Mutating an antibody Fv against a DUF465 protein

The target is a DUF465 domain-containing protein from Bacillaceae.

Target sequence (residues unprefixed): MLNRMENLQTRITNLHELKTEAQADLEDLYRYINQIEPGYCKDILEQKKELKEQILEDIGAELRYMT

Starting Fv (heavy chain H:, light chain L:, each numbered sequentially): VH: QVQLQESGPGLVKPSETLSLTCTVSGGSIDSSVRIWGWIRQPPGKGLEWIGSIGYSGNTLYNPSLKSRVTISVDTSKNQFSLKMNSMTAADTAVYYCAREREKWVPGENNELTTLFDYWGQGTLVTVSS VL: QSALTQPPSVSGAPGQRVAISCTGSSANIGAGDNVHWYQQLPRTAPKLLIYGNNRRPSGVPDRFSGSQSGTSASLVITGLQPEDEADYFCQSKDDGLNALVFGTGTKVTVL

Modelled complex:
């Protein structure tokens, strides 16, 4: 198994990949939501957007405090 | 709804160590990505960030204070703490604990930005003989 | 000790417009670090007012607005109300220090 330094490096790399993926997903969600009329489907996509925003913000917070 | 409350002595003698505790209620301190900070305000003056502690126990400190500051978390009590050594009269201030956040701001150069969204009520610490 | 510079005080009559400057450097605002604003009512803790240069949290009236240009930022209060009398602080991040930095604070007085 990876030692503590290699495990930390792997986590940092994974977090950067997840960050990039979340940013791309959010760009897509913003485009879709802007094209949809108010209603149930837009409300569901807004909820998904808010969840993805929280995930991105949490990734950013973790990366900021990693050594 | 998250609430923060500072506790500790209001009077500290010069050269001694300040020890403050912030109790978090309405949410868990060990939520995996939550960041907890200390900020101070000398009477009639501005705000100064002291430092913050993240989920994993990693810390960032204001470089001007780093040599004498320690921030820690006690997850069993849902608290985080500040210790500041070698107190002087210049350290007299209101001390706040606060929740630090990363926020996504699309369309800006830095799309992730650091701010404080919940603050405690503050506690006055006076450094006097 | 790097801080963002604000005027010590500004004043206006009810209904008028006041502006508060926040001046930084190339290491903070000028490096693209966003600016946040906090309102501190008398004898209370600061409260987030504006974030990300110009975003308003839920519950903040639209008479509060923010902007950023170059190494500086500005908070504008239009339709000034008596309850707006408070201290206002800007905040950013300094890349050179890797530190969160606050402004020197501005007291807004409603005449």
């Amino acid at each position: 198994m990876l030692n503590r330094m290699e495990n930390l490096q792997t986590r940092i790399t994974n977090l950067h990949e997840l960050k990039t993926e979340a940013q791309a997903d959010l760009e897509d969600l913003y485009r879709y939501i802007n094209q949809i009329e108010p209603g149930y489907c837009k409300d569901i996509l807004e909820q998904k957007k808010e969840l993805k925003e929280q995930i991105l913000e949490d990734i950013g917070a973790e990366l900021r405090y990693m050594t | 709804q998250v609430q923060l409350q500072e506790s500790g002595p209001g009077l500290v003698k010069p050269s001694e160590t300040l020890s403050l505790t912030c109790t978090v209620s309405g949410g868990s301190i060990d939520s995996s990505v939550r960041i907890w900070g200390w900020i101070r305000q000398p009477p009639g003056k501005g705000l100064e960030w002291i430092g913050s502690i993240g989920y994993s126990g990693n810390t960032l400190y204001n470089p001007s204070l780093k040599s004498r500051v320690t921030i820690s978390v006690d997850t069993s009590k849902n608290q985080f703490s500040l210790k500041m050594n070698s107190m002087t009269a210049a350290d007299t201030a209101v001390y706040y604990c606060a929740r630090e956040r990363e926020k996504w701001v699309p369309g800006e150069n830095n799309e992730l930005t650091t701010l404080f969204d919940y603050w405690g009520q503050g506690t006055l610490v006076t450094v006097s003989s | 000790q790097s801080a963002l510079t604000q005027p010590p005080s500004v004043s206006g009559a009810p209904g008028q417009r006041v502006a508060i400057s926040c001046t930084g450097s190339s290491a903070n605002i000028g490096a693209g670090d966003n600016v946040h604003w906090y309102q501190q009512l008398p004898r209370t803790a600061p409260k987030l007012l504006i974030y990300g240069n110009n975003r308003r949290p839920s519950g903040v009236p639209d008479r509060f607005s923010g902007s950023q240009s170059g190494t500086s930022a500005s908070l504008v209060i239009t339709g000034l109300q008596p309850e707006d009398e408070a201290d206002y602080f800007c905040q950013s991040k300094d890349d050179g220090l890797n530190a969160l930095v606050f402004g020197t604070g501005t007291k807004v007085t409603v005449l």

All structures and binding effects here are computed, not measured, and may be mistaken.

1. How would binding shift if the antibody took on G to Y at position H:54, R to H at H:101 and K to Y at H:103? It would likely weaken sharply, so the starting design remains the parent. No reliable complex emerges. Losing the H:R101 salt bridge to E57 may contribute, as may crowding beside Y65.

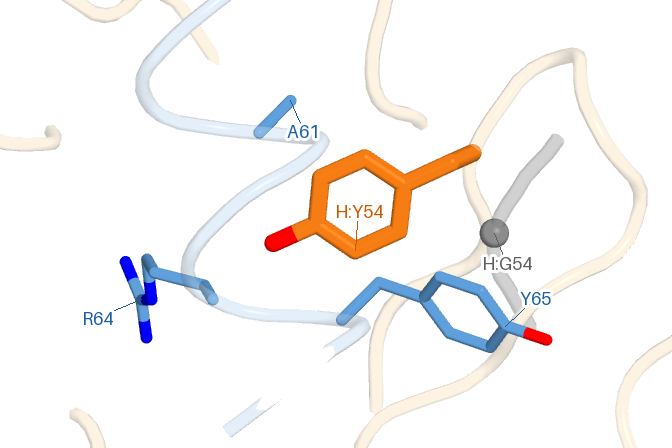
G to Y at H:54 near A61, R64 and Y65, with the old side chain gray, the new orange and target residues blue. These views use one predicted model apiece and draw its polar contacts as dashes; the discussion ignores those that don't recur across predictions.

2. How would you describe the impact of G to S at position H:54 and W to F at H:104? Positive, most likely, and this becomes the parent. Serine rests against Y65, which glycine only grazes. Phenylalanine keeps tryptophan's contacts with L26, Y30, E53, L56 and E57, while H:P106 gains contact with Y30. Either mutation could be responsible.

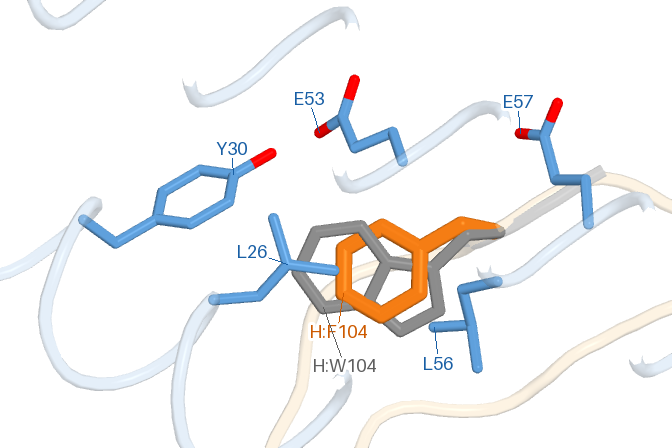
W to F at H:104 among L26, Y30, E53, L56 and E57.

3. Could you tell me whether I to K at position H:35 with N to S at H:58 loses or gains affinity? It loses heavily in prediction and is dropped. Its placement is uncertain, but lysine may put charge where isoleucine meets A61 and Y65, and serine may miss asparagine's hydrogen bond to the Y65 backbone.

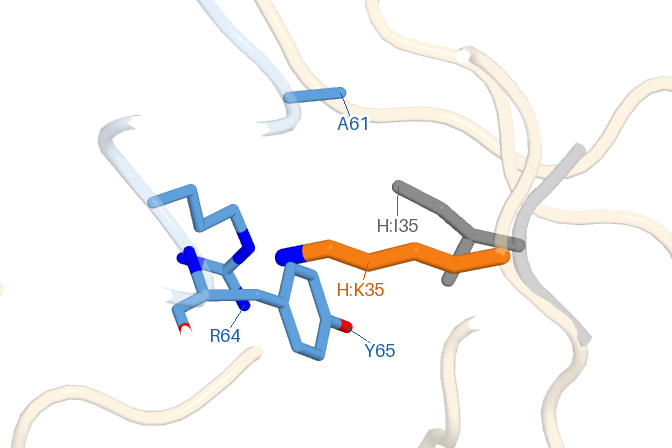
I to K at H:35, overlaid on the parent's pose, near A61, R64 and Y65.

4. True or false: N to G at position H:58, E to R at H:100 and L to Y at L:100 change binding very little. False; predicted binding deteriorates greatly, and the parent stays. No dependable pose results. H:E100 ordinarily pairs with R64 and hydrogen-bonds to Y65, so reversing its charge plausibly repels R64.

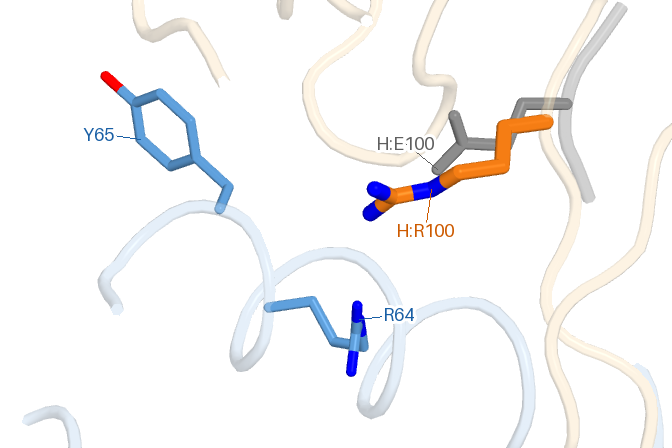
E to R at H:100 beside R64 and Y65.

5. How would binding shift with S to H at position H:32 and L to T at H:60? It would likely weaken, so neither is kept. Histidine adds a hydrogen bond to D58, but threonine touches only Y65, whereas leucine also reaches R64. The lost packing may outweigh the new bond.

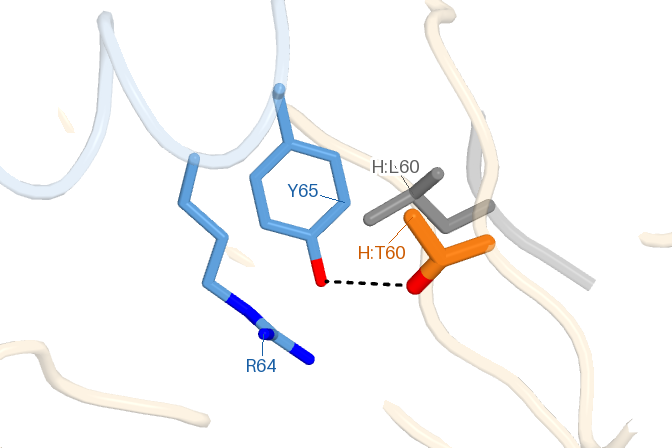
L to T at H:60 beside R64 and Y65.

6. What is the impact of I to L at position H:35, S to N at H:54 and F to M at H:104? Strongly negative, most likely; the parent stands. Flexible methionine retains only Y30 and L56 of the ring's partners. Leucine trades A61 and Y65 for R64, and Y65 also loses packing from H:52 and H:54 and its hydrogen bond with H:E100.

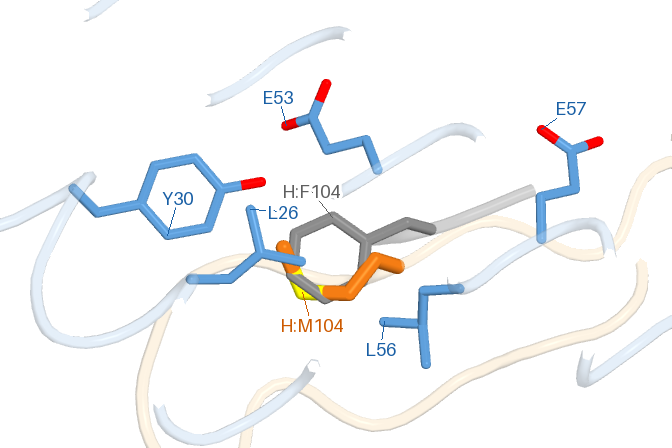
F to M at H:104 among L26, Y30, E53, L56 and E57.

7. Does E to I at position H:100 with N to H at H:110 lose or gain affinity? A large loss is predicted, and both are discarded. The complex cannot be modelled reliably, but nonpolar isoleucine could not replace glutamate's bonds to R64 and Y65. The fate of the backbone hydrogen bond from H:110 to Q23 is unknown.

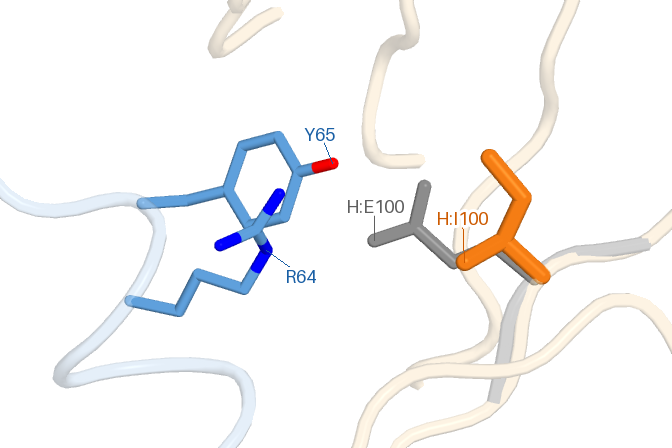
E to I at H:100, overlaid on the parent's pose, beside R64 and Y65.

8. True or false: T to M at position H:59 and K to R at H:103 change binding very little. True, as predicted, so the parent is retained. Arginine gains a salt bridge to E57 while H:E102 loses one to R64, perhaps an even trade. H:59 only brushes Y65 either way.

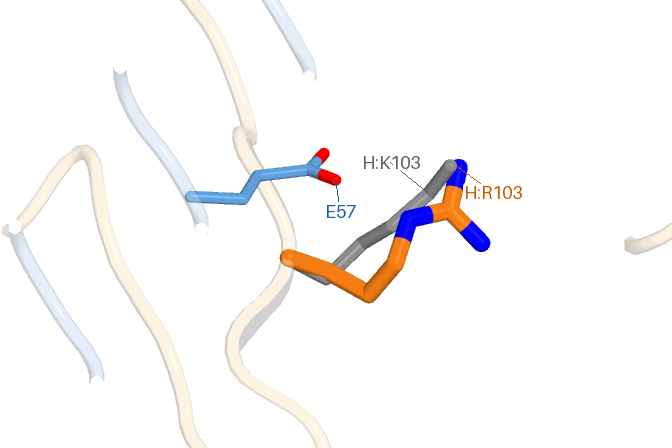
K to R at H:103 beside E57.

9. How would binding respond to Y to P at position H:55 and L to A at L:100? It would probably not shift, and neither carries forward. Before and after, H:55 lacks lasting target contact and L:100 merely skims R64. New hydrogen bonds from L:N98 to R64 bring no evident benefit.

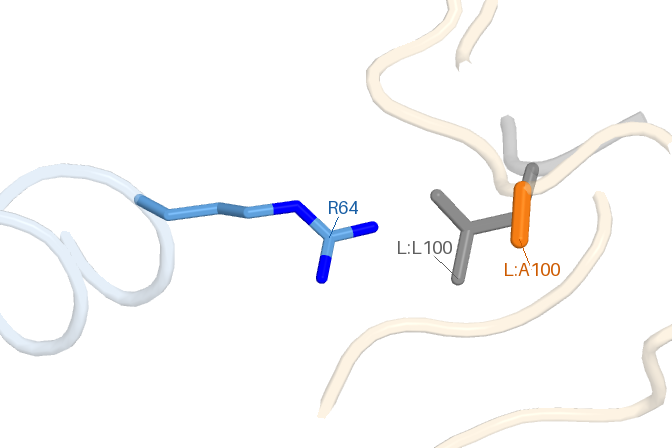
L to A at L:100 beside R64.

10. How would you describe the impact of S to G at position H:32, T to A at H:59 and E to T at H:102? Positive, most likely, making this the parent. Threonine gives up a salt bridge to R64 but keeps G60 and A61 and adds contact with E57. Removing negative charge near E57 may help, though the other mutations, which make little contact, could contribute.

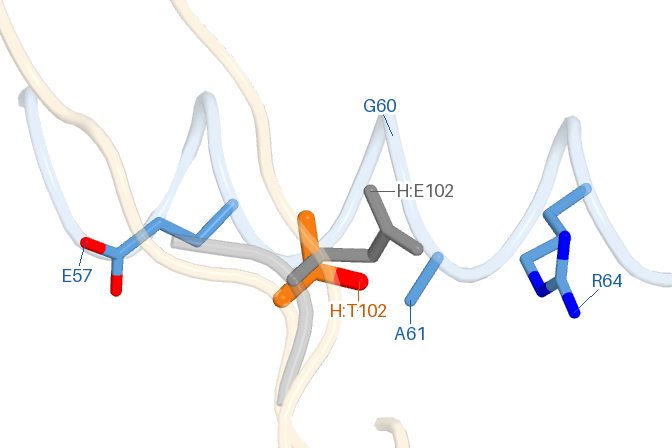
E to T at H:102 near E57, G60, A61 and R64.

11. Is affinity lost or gained with V to I at position H:33, S to F at H:52 and E to P at H:111? Much is predicted to be lost, so the parent stays. With no trustworthy pose, explanations are tentative. Larger side chains might crowd D58 at H:33 or Y65 at H:52, and proline might distort the loop near Q23.

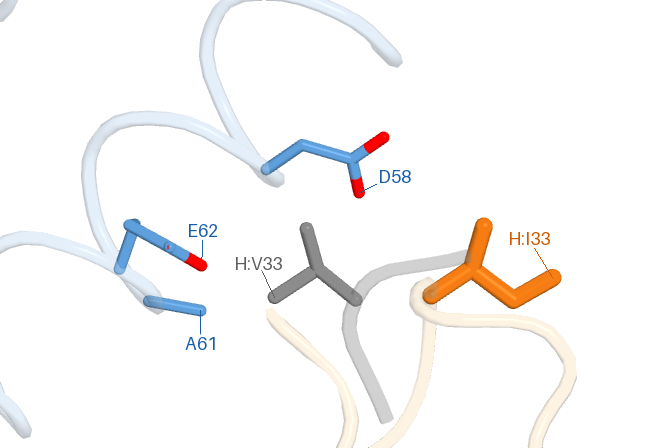
V to I at H:33, overlaid on the parent's pose, near D58, A61 and E62.

12. True or false: S to T at position H:56 and E to F at H:111 change binding very little. False; predicted binding improves, and both join the parent. Where glutamate hardly reaches Q23, phenylalanine lies against K19, Q23 and L56, plausibly burying more nonpolar surface. The H:G107 backbone also gains a hydrogen bond to E27, while H:56 still makes no consistent contact.

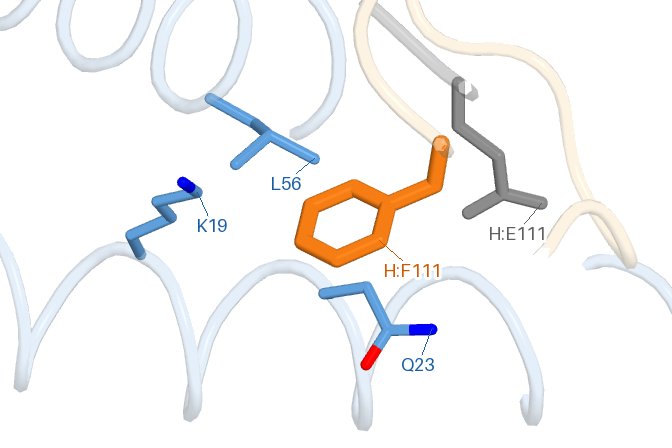
E to F at H:111 near K19, Q23 and L56.

13. How would binding shift with T to N at position H:102 and F to W at H:104? It would likely weaken greatly, so both are dropped. Asparagine exchanges packing against E57, G60 and A61 for a backbone hydrogen bond to E57. Tryptophan reaches E27 but loses E53 and E57. H:S54 and H:E100 stop packing against Y65, suggesting a wider shift.

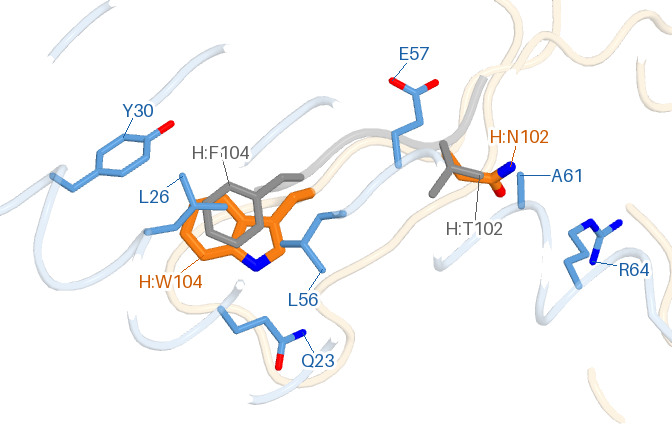
F to W at H:104 and T to N at H:102, with Q23, L26, Y30, L56, E57, A61 and R64.

14. What is the impact of A to G at position H:59, T to S at H:102 and F to Y at H:104? Negative, most likely; the parent stands. Tyrosine preserves phenylalanine's contacts, and H:59 remains marginal. Serine, lacking threonine's methyl group, keeps only A61, and H:G107 loses its bond to E27. Either loss may matter.

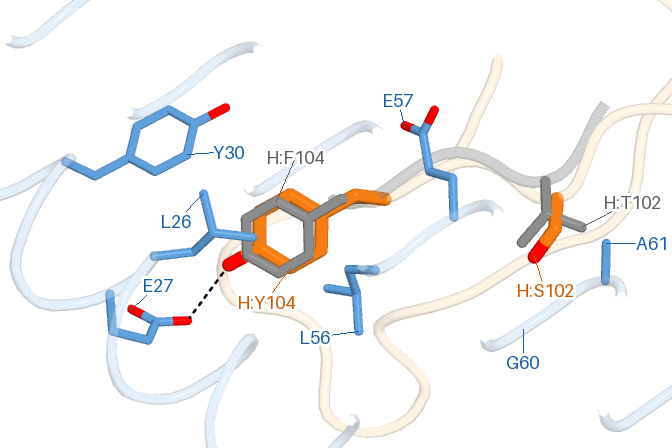
F to Y at H:104 and T to S at H:102, with L26, E27, Y30, L56, E57, G60 and A61.

15. Could you tell me whether N to L at position H:58, E to G at H:100 and L to S at H:112 lose or gain affinity? Predicted affinity falls steeply, and none is kept. No convincing pose is found. The mutations remove side chains that bond to R64 and Y65, along with a leucine that sits against K19, L56 and E57.

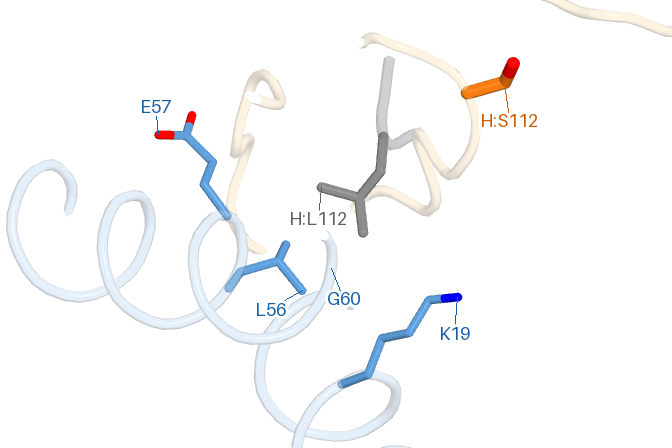
L to S at H:112, overlaid on the parent's pose, near K19, L56, E57 and G60.

The best design combines trials 2, 10 and 12 and is predicted to bind far better than the start: VH: QVQLQESGPGLVKPSETLSLTCTVSGGSIDSGVRIWGWIRQPPGKGLEWIGSISYTGNALYNPSLKSRVTISVDTSKNQFSLKMNSMTAADTAVYYCARERTKFVPGENNFLTTLFDYWGQGTLVTVSS VL: QSALTQPPSVSGAPGQRVAISCTGSSANIGAGDNVHWYQQLPRTAPKLLIYGNNRRPSGVPDRFSGSQSGTSASLVITGLQPEDEADYFCQSKDDGLNALVFGTGTKVTVL

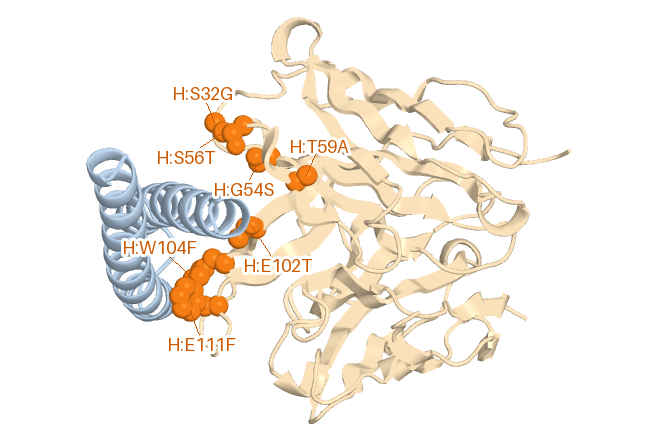
The final complex, with the target pale blue, the antibody pale orange and mutated side chains as orange spheres.

What does this target want from a binder? The predictions favor heavy-chain loops that cover its helices with nonpolar side chains and complement its charges. In the third loop, that means phenylalanine at H:104 against L26, Y30 and L56, hydrophobic H:F111 and H:L112 near K19 and L56, and compact threonine at H:102 over G60 and A61. Acidic H:E100 pairs with R64, and basic H:R101 with E57. Around Y65, they favor aliphatic H:I35 and H:L60, small serines at H:52 and H:54, and hydrogen-bonding H:N58.

The predictions discourage replacing H:E100 or H:N58, adding bulk at H:52 or H:54, charging H:35, or shortening H:L60 or H:L112. An extra polar contact need not improve predicted binding. Because every trial combines mutations, each single-position preference remains an inference.